The surface this minibinder covers is a patch of strands rich in aromatic side chains, bordered by loops that carry prolines, a lysine and a tryptophan. It belongs to a DUF1905 domain-containing protein from Actinomycetes. All structures and binding effects described here are model predictions, and experiments might show something different.

The target sequence, possibly one domain of the protein: MDFSFSAEMWEWRGPAPFYFLSLPVDLADEIKTAASLLSYGWGMIPVVATIRGRDFKTSMFSKNGTYVLPIKNEVRLPLKLAVDELIEVSLRLGA

The starting binder, 65 residues long: DEEELYRVFEAALDELLEEKFPGDEERRARIRDGARFLLDSFDHELDSPENAREVAKSIFDIFKN

Modelled complex:
């Protein structure tokens, strides 16, 4: 199952910052059944994400009524992704 | 040393997880794996036992809500 969305990257600030995209709530609702079948741990859902032609594996999880997608440093830094930048991403559920 | 700091991180995270998810060892173990995934994904360095505990709390808060 493949789908795309755009979201602004946000930072979880603290002693160790983390960077995420949040799925639009309507999209999260559309994929909920498929995501629940693939989930593990605290509702971790394995995905392959594509940003600007770069594929990477990550896992998304439930937060704030939607799913959040960690944007690894190995993707964020080379692509120079910025906090509050609107980013288009394609996801494939499962890996 | 780095291995000692990771042990402090894991112990602090375990304490928080046991409080939140008593009786659910499988869920606690999976969240520990997710926490390690986040640390590795963002290349975070642990530089003291207090920092390791603070990072563990921050990650716990991400998963807690």
């Amino acid at each position: 199952m493949d789908f795309s969305f755009s979201a602004e990257m946000w930072e979880w600030r603290g002693p160790a910052p983390f960077y995420f995209l949040s799925l639009p709530v309507d999209l999260a609702d559309e994929i909920k059944t498929a995501a629940s079948l693939l989930s593990y741990g605290w509702g971790m859902i394995p995905v392959v994400a594509t940003i600007r032609g770069r594929d990477f594996k990550t896992s998304m999880f439930s937060k704030n009524g939607t799913y959040v997608l960690p944007i690894k440093n190995e993707v964020r830094l080379p692509l120079k992704l910025a906090v509050d930048e609107l980013i288009e991403v394609s996801l494939r559920l499962g890996a | 040393d780095e291995e000692e700091l990771y042990r402090v991180f894991e112990a602090a995270l375990d304490e928080l997880l046991e409080e939140k998810f008593p009786g659910d060892e499988e869920r606690r173990a999976r969240i520990r794996d997710g926490a390690r995934f986040l640390l590795d994904s963002f290349d975070h360095e642990l530089d003291s036992p207090e920092n390791a505990r603070e990072v563990a709390k921050s990650i716990f808060d991400i998963f807690k809500n």

The binder meets the target mainly through its second and third helices. Helix 2 lies against target F18 and the stretch from P70 to N73, and its early turns reach target W42. Helix 3 covers target W12, P15 and F61. Each design is compared with the parent sequence, meaning the best one so far, and substituted positions always belong to the binder.

Q: What happens with F to I at position 42, in helix 2?

A: Predicted binding is weaker, so the substitution is dropped. Binder F42 rests against target F18, Y19, P70, I71 and N73. The variant cannot be placed reliably on the target, so we can only infer that a smaller, branched side chain fills this site less well.

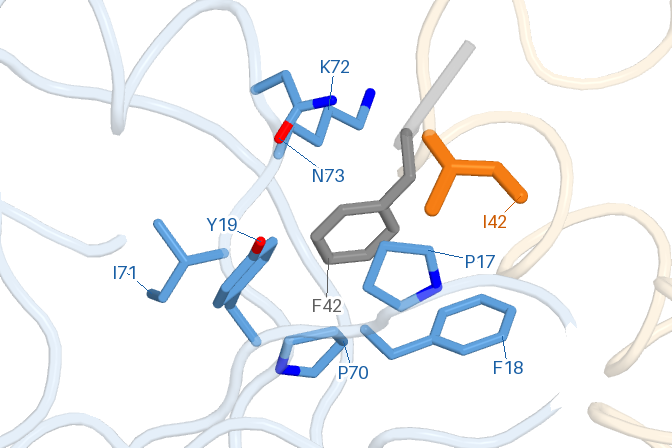
F to I at position 42, with the old side chain gray, the new one orange, and target residues including F18, Y19 and P70 blue. These views use one predicted model apiece and draw its polar contacts as dashes; some don't hold up in repeat predictions, and the text doesn't count them.

Q: How about F to Y at position 42, with I to R at position 62 in helix 3?

A: This design scores far below the parent sequence, and its placement is uncertain. Binder I62 normally sits among target W12, F18, F20 and F61, probably a poor environment for a charge. The tyrosine hydroxyl may also cost something, and neither change is kept.

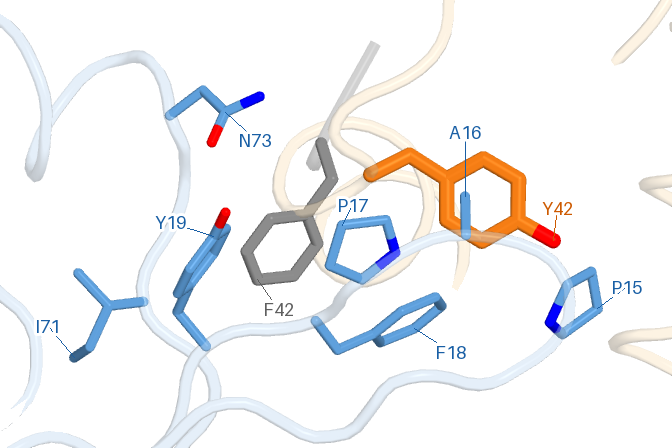
F to Y at position 42, near target F18, Y19, I71 and N73.

Q: What does S to E at position 41, in helix 2, do?

A: The modelled interaction gets stronger, and this becomes the parent sequence. Serine touches target K72 and shares a backbone hydrogen bond with N73. The longer, negative glutamate gives up that bond but forms a salt bridge with target K72 and a hydrogen bond to T58. These apparently outweigh some packing lost by binder F37, L38 and F42.

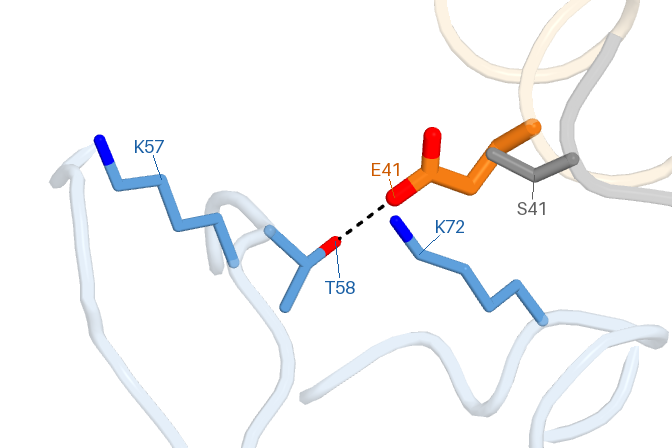
S to E at position 41, with target K57, T58 and K72.

Q: And E to F at position 54, in helix 3?

A: It underperforms in silico, so glutamate stays. Either side chain lies against target P15, but binder V55 now loses that proline and binder S58 loses its hydrogen bond to target W12. The ring may unsettle its neighbours, even though binder I62 gains contact with target F20.

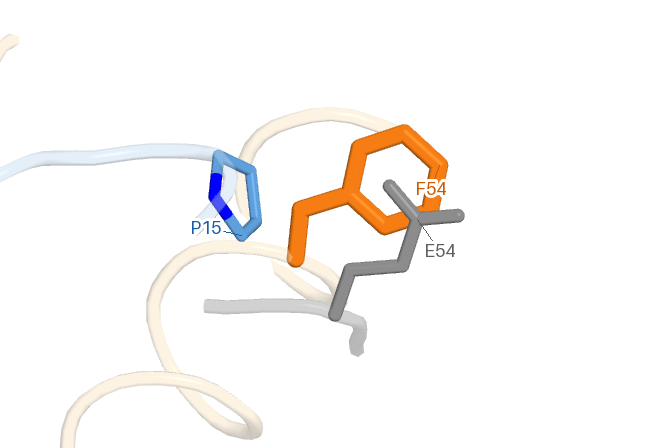
E to F at position 54, beside target P15.

Q: Suppose we combine H to V at position 44, in the loop after helix 2, with V to Q at position 55, in helix 3?

A: Predicted binding is much stronger, and both substitutions carry forward. Valine keeps the histidine's contacts with target A16 and F18 but neither touches nor hydrogen-bonds to P17. Glutamine holds target P15 and lets go of A16. These contacts do not explain the gain, and neither substitution can be credited alone.

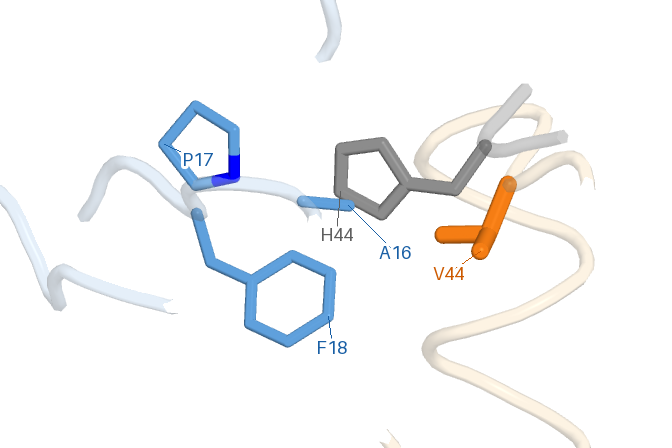
H to V at position 44, with target A16, P17 and F18.

Q: What follows from L to E at position 38 and F to M at position 42, plus I to M at position 59 in helix 3?

A: The modelled interaction gets much weaker, and the parent sequence stands. In helix 2, position 38 loses target F20, position 42 loses target Y19 and I71, and binder E41 no longer bonds to target T58. Position 59 still touches target F18. A carboxylate among aromatic rings and the loss of the phenylalanine are both plausible causes.

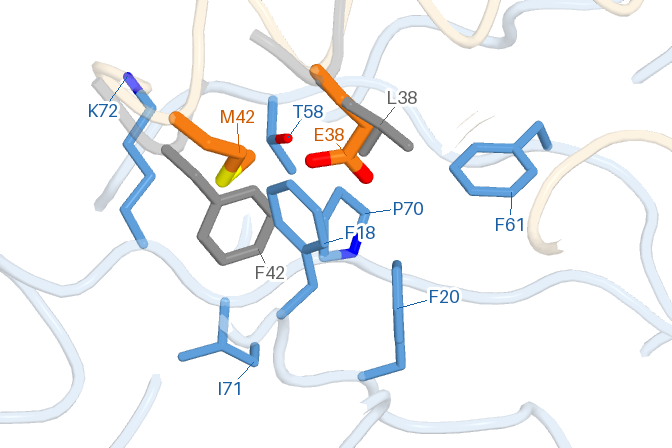
F to M at position 42 and L to E at position 38, near target F18, F20, P70 and K72.

Q: How does helix 3 take Q to F at position 55 with S to M at position 58?

A: The pair scores far below the parent sequence and is set aside. Phenylalanine reaches target A16 as well as P15, while binder V44 loses A16. Methionine spreads over target W12, G14, P15 and F18, but the serine's hydrogen bonds to W12 disappear. Wider packing here seems a poor exchange for that bonding.

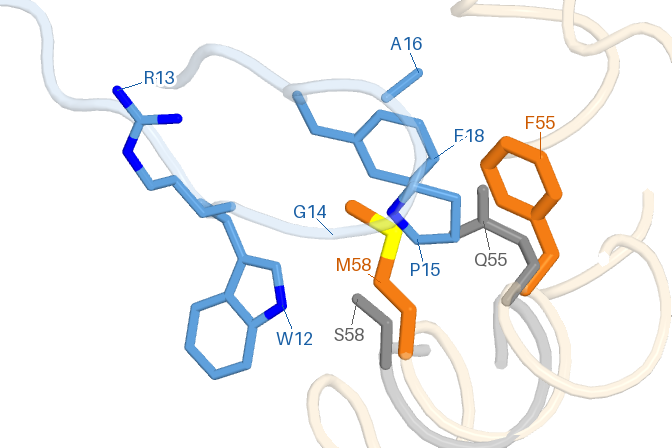
S to M at position 58 and Q to F at position 55, around target W12, P15, A16 and F18.

Q: What about E to Q at position 41 with E to D at position 54?

A: Predicted binding is weaker, so both glutamates remain. Glutamine preserves the hydrogen bond to target T58 but loses the packing and salt bridge with K72. Position 54 only grazes target P15 either way. The missing charge at 41 is the likelier cause, though it is not tested alone.

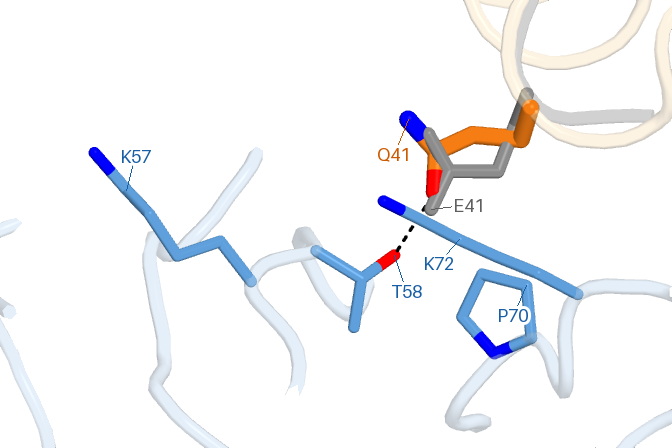
E to Q at position 41, with target K57, T58, P70 and K72.

Q: What is the effect of E to A at position 54?

A: The design scores about level with the parent sequence, which is retained. Alanine, like glutamate, hardly meets target P15, suggesting that the acidic side chain contributes little here.

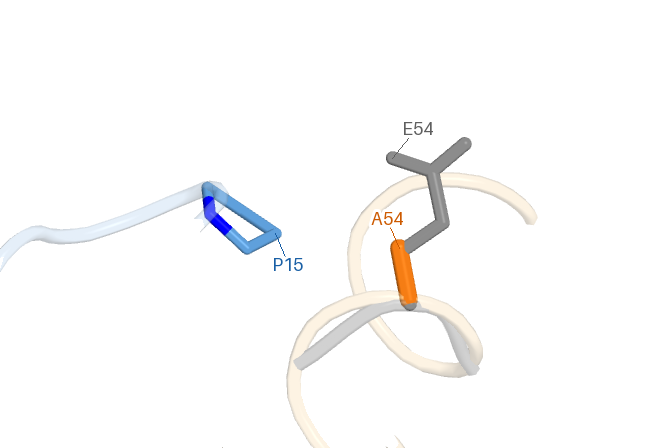
E to A at position 54, next to target P15.

Q: What comes of D to E at position 14 and K to N at position 20, both in helix 1, with F to M at position 63 in helix 3?

A: This design outperforms the parent sequence in silico and replaces it. Positions 14 and 20 have no lasting contact with the target before or after, and methionine takes over the ring's contact with target F61. Elsewhere, binder D33 gains a hydrogen bond to the backbone of target W42, binder L38 reaches target F61, and binder N65 pairs backbones with target N64. Binder S58 loses its backbone bond to target W12 but keeps its side-chain bond. The interface may settle differently, though we cannot say which substitution is responsible.

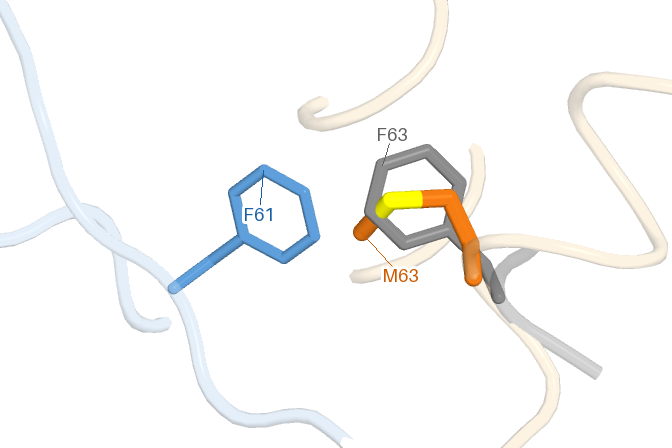
F to M at position 63, beside target F61.

Q: What if we make D to A at position 33, in helix 2?

A: Predicted binding is essentially unchanged, and aspartate stays. Alanine still leans on target W42 but cannot make the hydrogen bond to its backbone, so that bond appears dispensable.

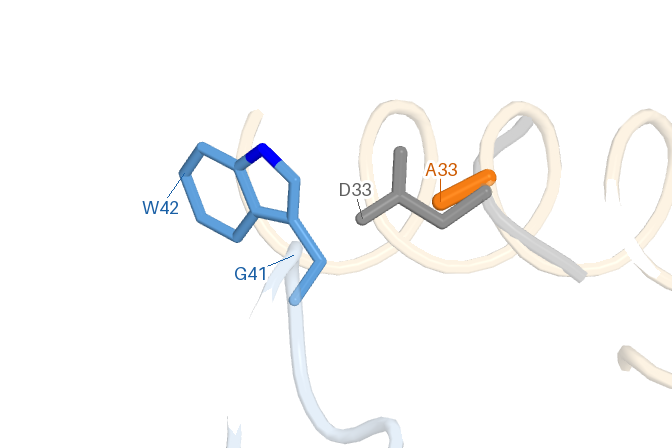
D to A at position 33, with target G41 and W42.

Q: How does Q to L at position 55 fare?

A: It performs about the same in silico and is not adopted. The contact moves from target P15 to F18, a natural partner for leucine. The glutamine's amide therefore does not seem essential.

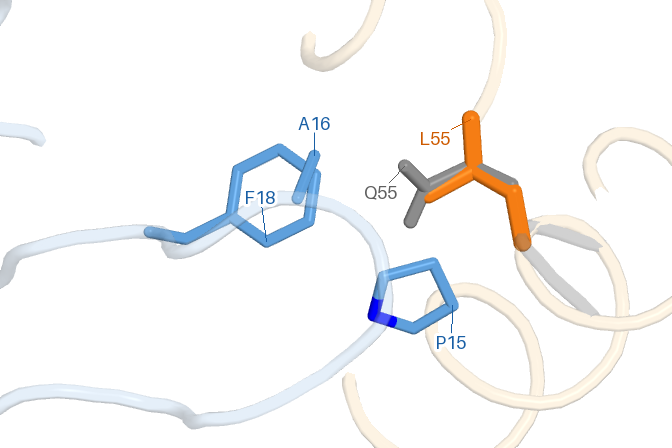
Q to L at position 55, with target P15, A16 and F18.

Q: And A to E at position 29, in helix 2, with N to S at position 51, in helix 3?

A: The modelled interaction holds steady, and the parent sequence is unchanged. Position 29 rests on target W42 with either residue, and position 51 continues to skim target P15. Binder E54 gains packing with target P15 and binder S58 regains its backbone bond to target W12, without evident benefit.

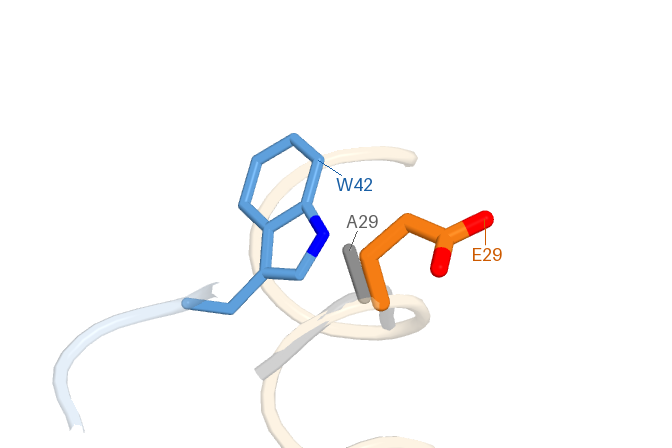
A to E at position 29, beside target W42.

Q: What do L to K at position 38 and F to S at position 42 do together?

A: They score far below the parent sequence and are discarded. Binder L38 normally contacts target F18, F20 and F61, while binder F42 spans target F18, Y19 and P70 to K72. No dependable arrangement emerges for the variant. Presumably a charge and a small polar group cannot replace this hydrophobic packing.

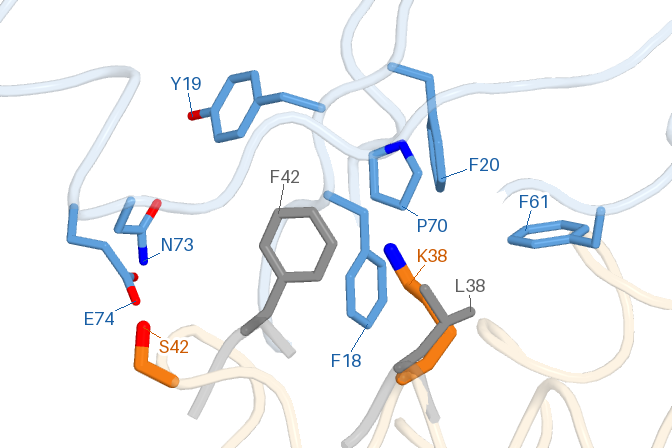
F to S at position 42 and L to K at position 38, overlaid on the parent sequence's pose near target F18, Y19, F20 and F61.

Q: What does S to I at position 58 do on its own?

A: Predicted binding is much weaker, so serine remains. Isoleucine touches target P15 and F18 but has no hydroxyl to bond with W12. Binder L38 also loses target F61, and binder N65 loses its backbone bond to target N64. The serine's small size, its hydrogen bond, or both probably help seat helix 3.

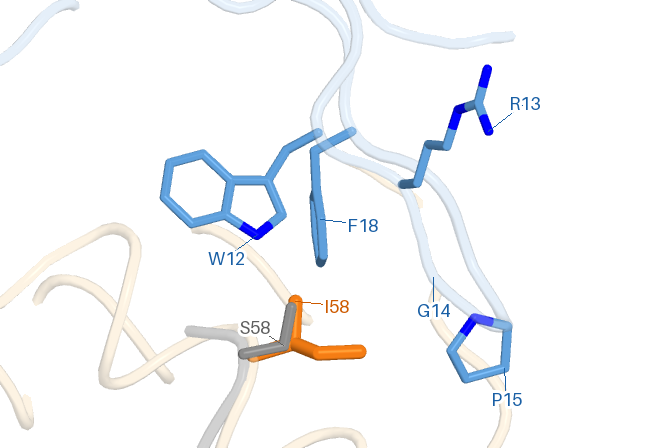
S to I at position 58, near target W12, P15 and F18.

Q: Suppose we take R to M at position 30 in helix 2, F to M at position 42 and S to F at position 58?

A: The design underperforms heavily in silico, and nothing carries forward. Position 30 stays on target W42, while position 42 loses target Y19 and P70. The new ring at 58 touches target W12 through A16 and F18, but the hydrogen bond to W12 is gone. The changes at 42 and 58 could each contribute.

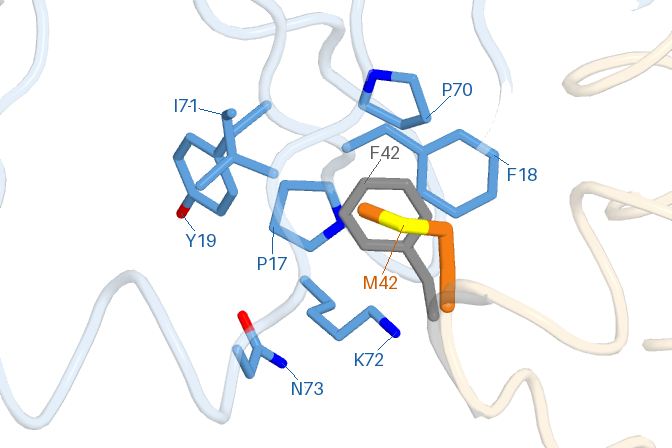
F to M at position 42, near target F18, Y19, P70 and I71.

Q: How about F to V at position 42, S to F at position 58 and I to Y at position 62?

A: The modelled interaction gets far weaker, and the parent sequence stands. The variant's position on the target is too uncertain to read contacts from. Shrinking one side chain while enlarging two beside target W12 may spoil the fit of both helices.

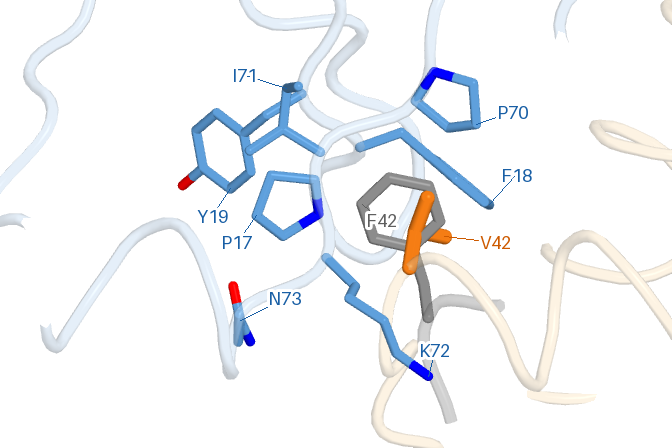
F to V at position 42, with target F18, Y19, P70 and K72.

Q: What happens with E to L at position 26, in helix 2, and I to E at position 62?

A: Predicted binding is much weaker, and neither substitution is kept. Position 26 touches target W42 either way. Glutamate at 62 keeps target W12 and the backbone bond to K63, and even adds a salt bridge with that lysine, but it leaves target F18 and F61. Binder L38 gains target W12, while binder D33, D61 and M63 all lose interactions. The ion pair seemingly cannot repay the lost hydrophobic packing.

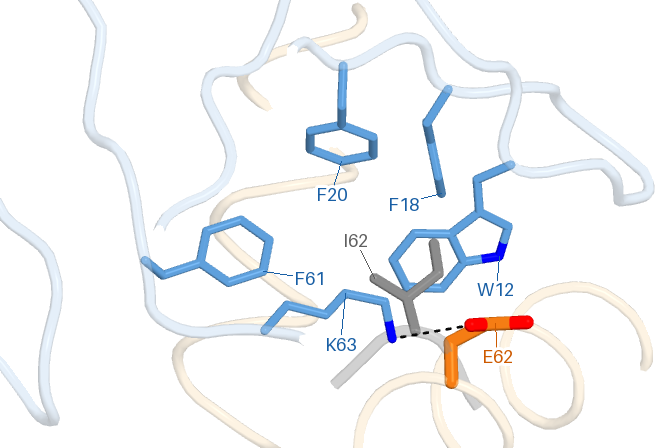
I to E at position 62, with target W12, F18, F20, F61 and K63.

The best design overall scores far above the start. It carries D to E at position 14, K to N at position 20, S to E at position 41, H to V at position 44, V to Q at position 55 and F to M at position 63.

Its sequence: DEEELYRVFEAALEELLEENFPGDEERRARIRDGARFLLDEFDVELDSPENAREQAKSIFDIMKN

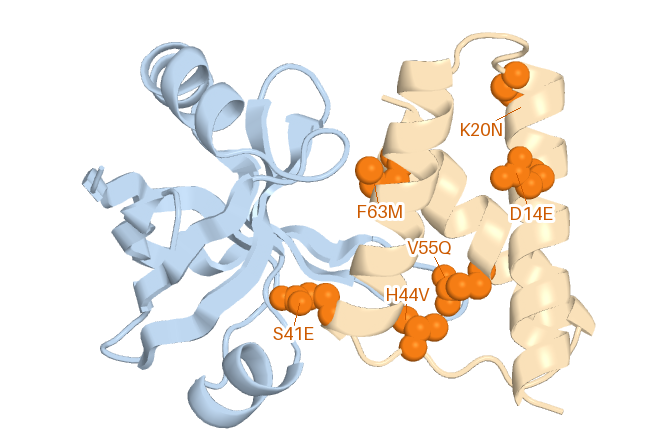
The whole final complex, with the target pale blue, the binder pale orange, and side chains that differ from the start as orange spheres.

So what does this target want from a binder? The predictions, which place this complex with confidence, favor a hydrophobic centre around target F18. Binder F42 reaches from there to target Y19 and P70 to K72, while binder L38 and I62 link it to target F61. Phenylalanine is preferred to isoleucine at 42, whereas the evidence for leucine at 38 and isoleucine at 62 comes from combined substitutions.

Beside that centre, the predictions favor glutamate at 41, facing target K72 and T58, and a small hydrogen-bonding serine at 58, facing target W12. They also favor valine at 44 together with glutamine or leucine at 55, and methionine at 63 in company with the helix 1 substitutions. Binder positions 29, 33, 51 and 54 tolerate some change, although phenylalanine at 54 is disfavored.

The models argue against charges at 38 or 62, bulky side chains at 58, and giving up the phenylalanine at 42 or the negative charge at 41. Extra packing or a new salt bridge does not raise predicted binding here when it comes at the expense of those features.